The target was a DUF4287 domain-containing protein from Bacteroidota.

Target sequence: MSFQAYLDNIKTKTGNSADQFKKLAEKKGFVKKNDLTEGTKAGDIIKWLKEGYDLGHGHAMVLVAYFKGKRE

Starting antibody Fv, with heavy (HC) and light (LC) chains each numbered sequentially: VH: QVQLVQSGAEVKKPGASVKVSCKASGYTFTKFNIHWVRQAPGQGLEWMGWILPETGNTNYAQKVQGRVTMTADTSTSTAYMDLRSLRSDDTAVYYCARLNRKTGLDVWGQGTTVTVSS VL: DIVMTQTPLSLSVTPGQPASISCKSSQSLVDLDGINNLYWYLQKPGQPPQLLIYEASNRFSGVPDRFSGSGSGTDFTLKISRVEAEDVGIYYCMQGIKVPLTFGQGTKVEIK

The predicted pose of the binder on its target:
């Protein structure tokens, strides 16, 4: 699967686009611009996505990469 | 028990619109996508789109893009599918189904027959 | 779009004998977590589809153990170890990995 196909799968499973998740992460204080905020670890975001949206590790890591600016 | 109950059968003329309701009970309505799938007489299953009730986000099948609107009323736990500019090949049984992220389309409504005839 | 191809399209089975239905997808259905997004449904006459198997091989709640699913990637199989009268209807596979969600053409199973 390509990076875009993984993002499409996340949207299919959750109803939320990567941009919608990025806005939620910004509201939580995890993300600013195209990077994680100081002191935020990928594990914090993975836990938040698992607990709030039942996303597995692989899908959560794709979103973390997206938050950090990856688009392809 | 998890249940989806749909509105009754409709008979329409070409050019009209139909709005089918799907009332959910037994689970947290806002947290699961509702999908709409139709089945023309003697044919297979055709996906039409989904809505996430929590956000109002939708995704529509290309074939019905521009003619369909899917909505949700969270106060009544009811999803709606509005299909406009009906034509005879829209004659089908229309189903709503809940998407569970693990088990897929695991709960289906009983179906709503829509007949479009001149 | 992911094309789902079922074979056979019709199956006539002596009661108590096994049945096997193949489903092939035009693209891999495996996601990042290694899960096959393949689902099997039975539509009995006059009823909505009902879920039998999720994630290629897991029986849904209340489904008899004579139903089993197998396969991975693009090739999947539904087996009924001993077909009973209540098993008649049309069987569909579905892929859930990306929109548009797509179904196989259906396999009609009947008792002879």
């Amino acid at each position: 699967m390509s990076f875009q196909a993984y993002l499409d799968n996340i949207k299919t499973k959750t109803g939320n686009s990567a941009d919608q998740f990025k806005k939620l992460a910004e509201k939580k204080g995890f993300v600013k611009k195209n990077d994680l905020t100081e002191g935020t670890k990928a594990g914090d975001i993975i836990k938040w996505l698992k607990e709030g949206y039942d996303l597995g590790h692989g899908h959560a890591m794709v979103l973390v990469a997206y938050f950090k600016g990856k688009r392809e | 028990q998890v249940q989806l109950v749909q509105s009754g059968a409709e008979v329409k003329k070409p050019g009209a619109s139909v709005k089918v309701s799907c009332k959910a009970s037994g689970y947290t309505f806002t947290k699961f996508n509702i999908h709409w799938v139709r089945q023309a007489p003697g044919q297979g299953l055709e996906w039409m789109g989904w809505i996430l009730p929590e956000t109002g986000n939708t995704n529509y099948a290309q074939k019905v893009q521009g003619r369909v609107t899917m909505t949700a009323d969270t106060s009544t736990s009811t999803a709606y599918m509005d299909l406009r500019s009906l034509r005879s090949d829209d004659t089908a049984v229309y189903y709503c189904a809940r998407l569970n992220r693990k088990t897929g389309l695991d709960v289906w409504g009983q179906g709503t027959t829509v007949t479009v005839s001149s | 779009d992911i094309v789902m191809t079922q074979t056979p399209l019709s199956l006539s089975v002596t009661p108590g004998q096994p049945a096997s239905i193949s489903c092939k997808s035009s693209q891999s259905l495996v996601d990042l977590d290694g899960i096959n997004n393949l689902y099997w449904y039975l539509q009995k006459p006059g009823q909505p589809p009902q879920l039998l198997i999720y994630e290629a091989s897991n029986r849904f709640s209340g489904v008899p153990d004579r139903f089993s699913g197998s396969g991975s990637g693009t090739d999947f199989t539904l087996k009924i170890s001993r077909v009973e009268a209540e098993d008649v209807g049309i069987y569909y596979c579905m892929q859930g990995i990306k929109v548009p969600l797509t179904f196989g053409q259906g396999t009609k199973v009947e008792i002879k």

Every structure and outcome here reflects how a computational model saw the interface, and none was measured in a laboratory.

Against the target, LC p.Leu32Ile made for a far better predicted binder. In CDR-L1, the leucine had rested against Tyr6, Gly58 and Val62, all in target helices. Isoleucine kept those partners and also reached target His59. The side chains are equal in size and similarly hydrophobic, so the gain probably came from shape, with the shifted branch fitting this surface more closely. This mutant became the working design.

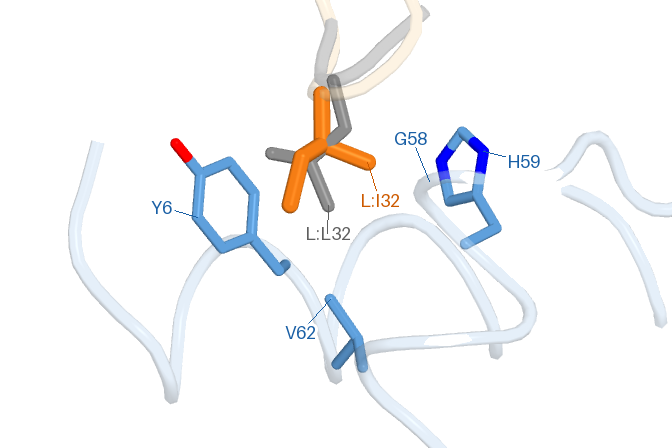
LC p.Leu32Ile is shown with the old side chain in gray, the new one in orange, and target Tyr6, Gly58, His59 and Val62 in blue. Dashes in these pictures mark polar contacts in a single prediction; the text goes by what most predictions agree on, which may be fewer bonds.

I'd call LC p.Ile32Tyr a heavy loser for predicted binding. Isoleucine had fitted against target Tyr6, Gly58, His59 and Val62, whereas the tyrosine mutant could not be placed reliably on the target. A large, rigid ring may have crowded the site, but there were no dependable contacts to confirm it. LC Ile32 stayed.

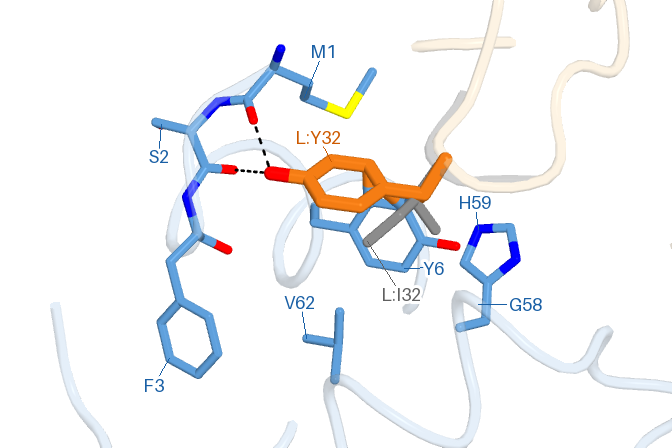
LC p.Ile32Tyr is shown among target residues including Phe3, Tyr6, His59 and Val62.

With LC p.Lys98Pro, predicted binding went down sharply. This CDR-L3 lysine had only grazed target Thr12, and proline only grazed target Asn9. The larger changes lay elsewhere: LC Asp31 lost its salt bridge to target Lys13, HC Leu99 left that same lysine, and HC Arg101 left target Thr14. A new hydrogen bond from HC Asn33 to the backbone of target Thr12 did not compensate, nor did new packing of LC Ile97 against target Asn9 and Lys13. Proline restricts the backbone and may have shifted how the loops met the target. The mutation was dropped.

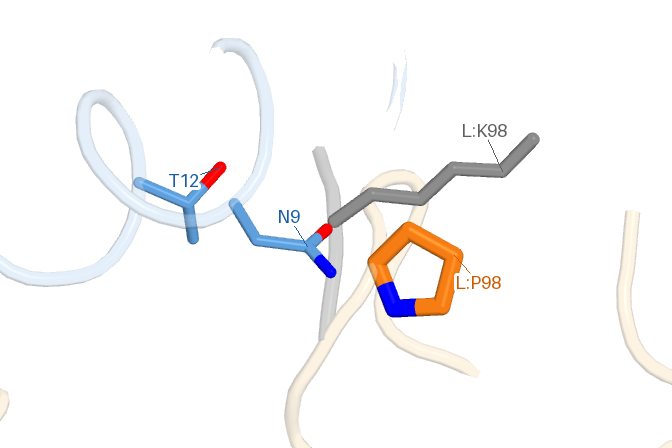
LC p.Lys98Pro appears beside target Asn9 and Thr12.

The HC p.Asn57Lys mutant was predicted to engage the target less strongly than the working design did. From CDR-H2, asparagine had hydrogen-bonded to target Gln20 and the backbone of target Gly15. Lysine merely lay against Gln20, and HC Arg101 also stopped packing against target Lys13. The short amide seemed to suit a spacing that the long, charged chain could not match, and it was retained.

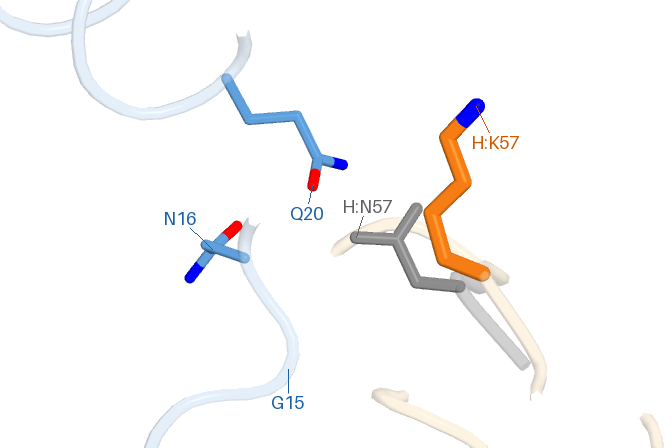
HC p.Asn57Lys is drawn with target Gly15, Asn16 and Gln20.

LC p.Ile32Asn made for a far worse binder in the prediction. The isoleucine's packing around target Tyr6 and His59 gave way to a complex too uncertain to interpret. Asparagine is short and carries its polar group close to the backbone, so it may have covered that surface poorly. The working design kept isoleucine.

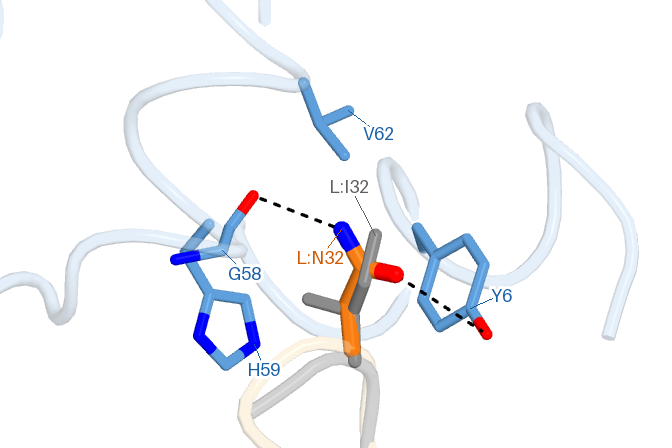
LC p.Ile32Asn is shown with target Tyr6, Gly58, His59 and Val62.

I'd call LC p.Ile97Leu about neutral for predicted binding. At this CDR-L3 position, either residue leaned on target Met1 and used its own backbone to hydrogen-bond to target Asn9. A backbone bond can survive a side-chain swap, and the methionine apparently accepted either aliphatic shape. The mutation was not carried forward.

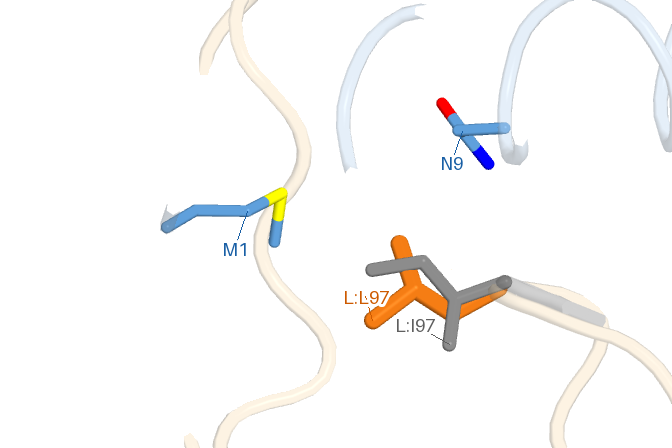
LC p.Ile97Leu appears with target Met1 and Asn9.

With LC p.Ile32Phe, computed binding fell steeply. No trustworthy arrangement replaced the isoleucine's fit against target Tyr6, Gly58, His59 and Val62. Phenylalanine lacks tyrosine's hydroxyl yet also fared badly, which pointed to the ring itself as the likely difficulty. The working design was unchanged.

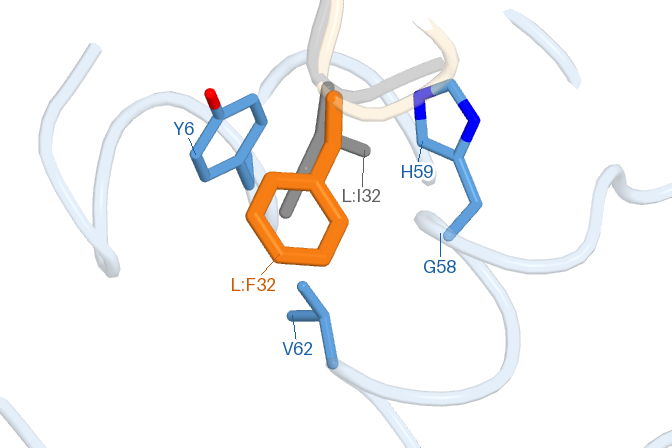
LC p.Ile32Phe is drawn beside target Tyr6, Gly58, His59 and Val62.

The LC p.Asp31Tyr mutant was expected to engage the target far less strongly than the working design did. This CDR-L1 aspartate had formed a salt bridge with target Lys13 and sat against target His59. With tyrosine, the model could not settle on a bound structure. Losing the negative charge was a plausible cause, though its effect could not be separated from that of the added bulk. Aspartate stayed.

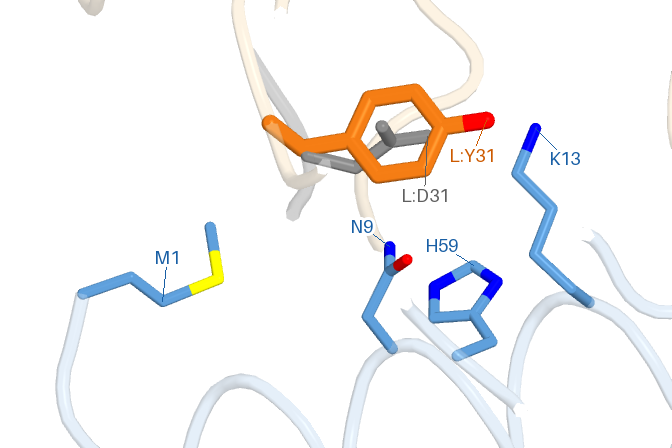
LC p.Asp31Tyr is shown with target Met1, Asn9, Lys13 and His59.

Against the target, HC p.Thr55Asn made for a better predicted binder. Threonine in CDR-H2 had only brushed Asn16, in a target loop, whereas asparagine hydrogen-bonded to it. An amide reaches farther than threonine's hydroxyl and offers both a donor and an acceptor, which probably turned a near miss into a useful contact. The mutation joined LC p.Leu32Ile in the working design.

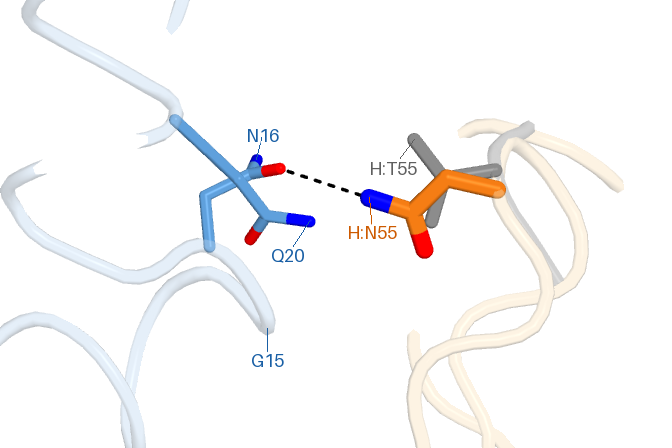
HC p.Thr55Asn appears beside target Gly15, Asn16 and Gln20.

I'd call LC p.Ile32His a loser for predicted binding, by a wide margin. In the updated working design, isoleucine lay against target Tyr6, Gly58 and His59, but the histidine mutant yielded no reliable complex. Even a smaller, more polar ring fared poorly, strengthening the inference that flat, rigid side chains did not suit this spot. It was set aside.

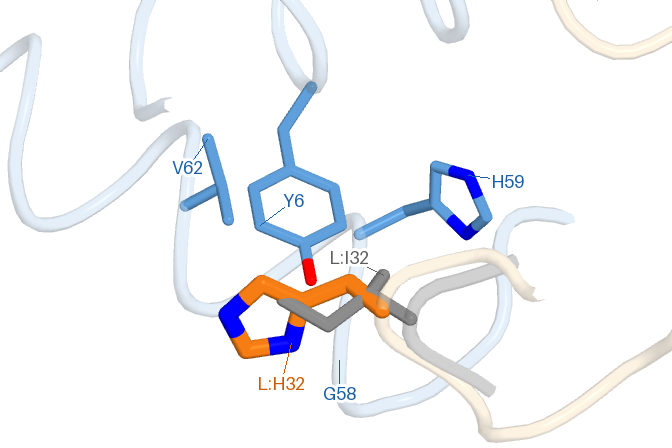
LC p.Ile32His is drawn with target Tyr6, Gly58, His59 and Val62.

With LC p.Asp31His, modelled binding dropped a long way. Aspartate had paired with target Lys13 and touched target His59, while histidine left the binder's placement uncertain. Histidine can hydrogen-bond, but like tyrosine it brings a ring and no negative charge. Both results were consistent with a need for a compact acid next to the target lysine, and LC Asp31 was kept.

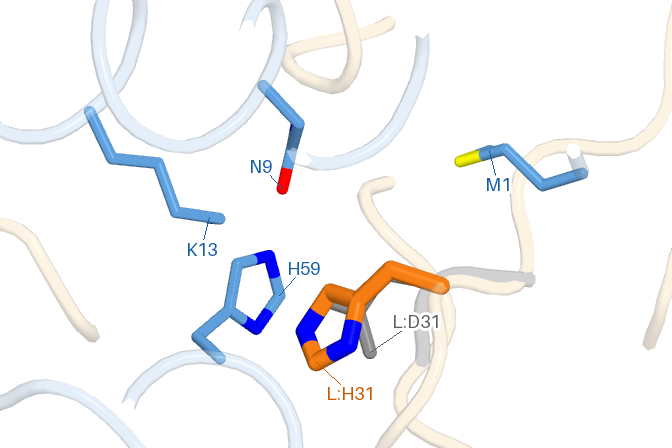
LC p.Asp31His is shown beside target Met1, Asn9, Lys13 and His59.

The LC p.Asp33Ala mutant engaged the target far less strongly in the model than the working design did. This CDR-L1 aspartate had rested on target Gly56 and hydrogen-bonded to target His59 and the backbone of target Gly58. Alanine held no consistent contact, and HC Arg101 also lost its packing against target Tyr53. A methyl group cannot accept hydrogen bonds, so the mutation probably removed a polar anchor for the loop. It was not kept.

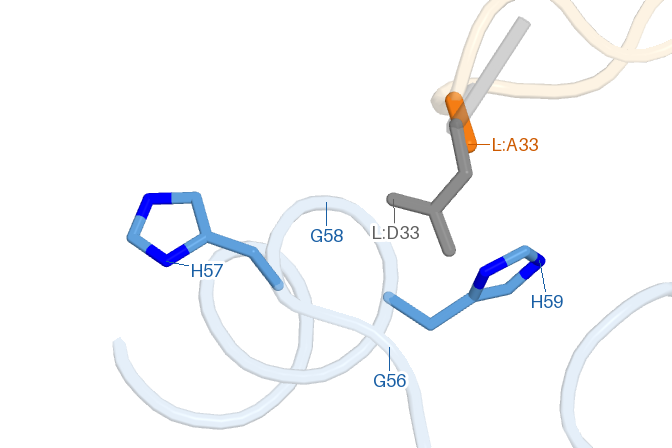
LC p.Asp33Ala appears with target Gly56, His57, Gly58 and His59.

LC p.Ile32Gln made for an essentially unchanged predicted binder. Glutamine covered target Tyr6, Gly58 and His59 as isoleucine had, reached target Val62, and hydrogen-bonded to the Tyr6 backbone. Elsewhere, HC Asn33 gained a hydrogen bond to the backbone of target Thr12, while LC Asp33 bonded to the backbone of target His57 and packed against His59.

Glutamine is longer than asparagine and more flexible than a ring, which may have let it fill the site while finding a partner for its amide. The added contacts brought no clear gain, perhaps because removing water from a polar group has a cost. Isoleucine remained in the working design.

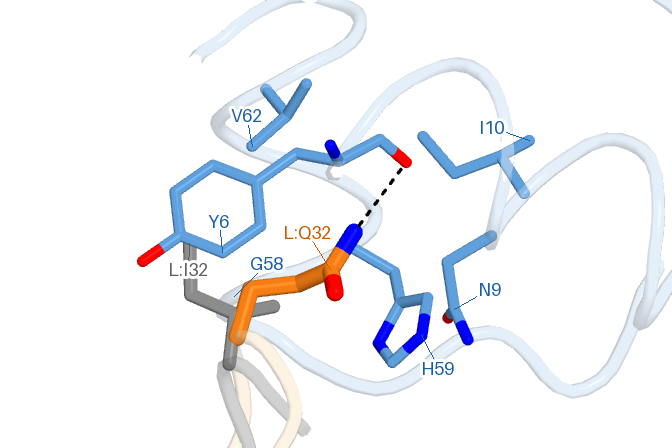
LC p.Ile32Gln is drawn among target residues including Tyr6, Gly58, His59 and Val62.

I'd call HC p.Asn33Gln a winner for predicted binding. The CDR-H1 asparagine had only skimmed target Lys11, Thr12, Thr14 and Gly15. Glutamine hydrogen-bonded to the backbone of target Thr12 and Lys13 and settled against Gly15. Carbonyls near the end of a helix often lack partners within it, and the extra methylene probably brought the amide within reach of them. The mutation entered the working design.

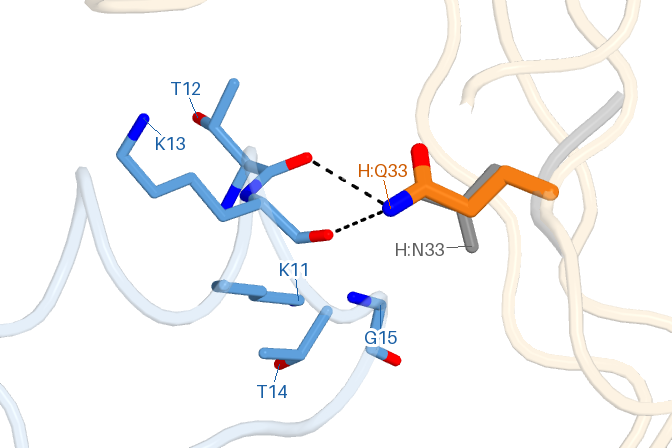
HC p.Asn33Gln is shown with the target stretch from Lys11 to Gly15.

With HC p.Gln33His, predicted binding went down greatly. Histidine lay against target Thr14 and Gly15 and hydrogen-bonded to the Gly15 backbone, but gave up glutamine's bonds to target Thr12 and Lys13. Where a hydrogen bond landed seemed to matter, and the rigid ring probably could not reproduce the amide's geometry. Glutamine stayed.

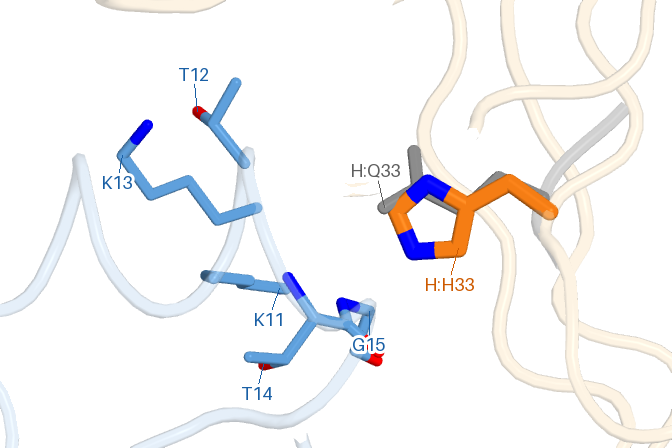
HC p.Gln33His appears beside target Lys11, Thr12, Lys13, Thr14 and Gly15.

The HC p.Asn55Tyr mutant was predicted to engage the target less strongly than the working design did. Asparagine's hydrogen bond to target Asn16 gave way to glancing contact with target Asn16, Gln20 and Leu24. HC Gln33 also lost its bond to the backbone of target Lys13, and HC Asn57 its bond to Gln20. The ring apparently disturbed the surrounding polar network without packing firmly in return, and asparagine was retained.

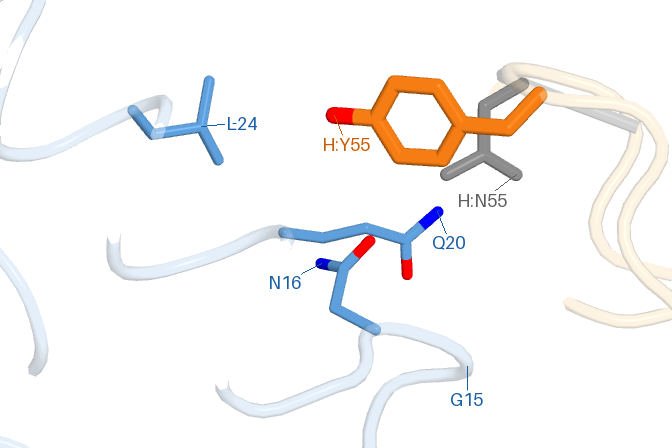
HC p.Asn55Tyr is drawn with target Gly15, Asn16, Gln20 and Leu24.

Against the target, LC p.Lys98His made for a binder of about the same predicted strength. Lysine had scarcely reached target Thr12, whereas histidine packed against target Met1 and Asn9. Meanwhile, HC Arg101 traded its hydrogen bond to the backbone of target Tyr53 for a salt bridge with target Asp54. The contacts did not explain why the new packing brought no benefit, but the result suggested that proline's effect had come from something other than the loss of lysine. The mutation was not adopted.

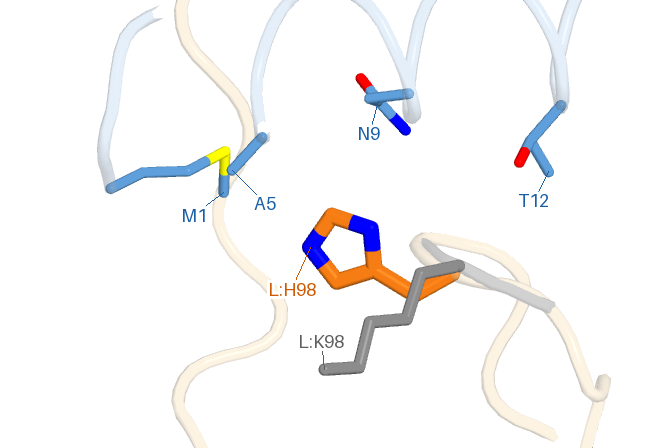
LC p.Lys98His is shown with target Met1, Ala5, Asn9 and Thr12.

The best design overall carried HC p.Asn33Gln/p.Thr55Asn and LC p.Leu32Ile. It was predicted to bind far better than the starting antibody, and its interface was modelled with confidence.

Final sequence: VH: QVQLVQSGAEVKKPGASVKVSCKASGYTFTKFQIHWVRQAPGQGLEWMGWILPENGNTNYAQKVQGRVTMTADTSTSTAYMDLRSLRSDDTAVYYCARLNRKTGLDVWGQGTTVTVSS VL: DIVMTQTPLSLSVTPGQPASISCKSSQSLVDIDGINNLYWYLQKPGQPPQLLIYEASNRFSGVPDRFSGSGSGTDFTLKISRVEAEDVGIYYCMQGIKVPLTFGQGTKVEIK

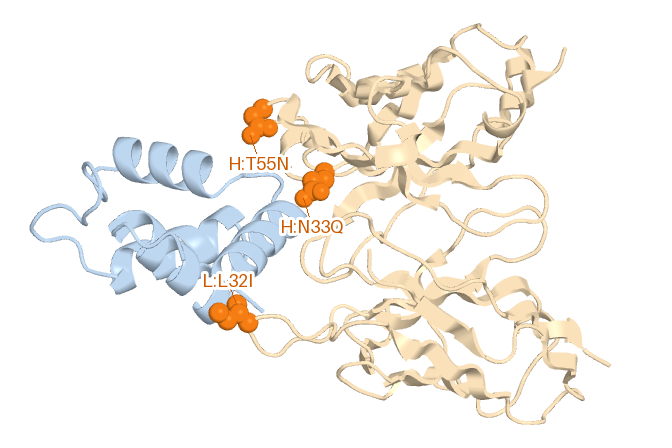
The whole final complex is shown with the target in pale blue, the binder in pale orange, and the side chains changed by HC p.Asn33Gln/p.Thr55Asn and LC p.Leu32Ile as orange spheres.

The predictions favored a binder that surrounded target Lys13 and held the surfaces on either side. LC Asp31 supplied the opposite charge, LC Asn37 a hydrogen bond, and HC Leu99 and HC Arg101 the packing, with the arginine also reaching target Thr14 and Tyr53. Nearby, HC Trp50 and HC Leu52 covered target Gly15. Of these binder residues only Asp31 was varied, so the roles of the others rested on modelled contacts alone.

On the light chain, the predictions favored aspartates at positions 31 and 33, flanking a side chain at 32 shaped to fit target Tyr6, Gly58 and His59. Isoleucine and glutamine served about equally there, while leucine did much less well than isoleucine, so fit appeared to matter more than hydrophobicity alone. CDR-L3 allowed some freedom, accepting isoleucine or leucine at LC 97 and lysine or histidine at LC 98. On the heavy chain, the preference was for amides of suitable reach: Gln33 for the backbone of target Thr12 and Lys13, Asn55 for target Asn16, and Asn57 for target Gly15 and Gln20.

The predictions argued against rings at LC 31, LC 32, HC 33 and HC 55, and against asparagine at LC 32, alanine at LC 33, lysine at HC 57 and proline at LC 98.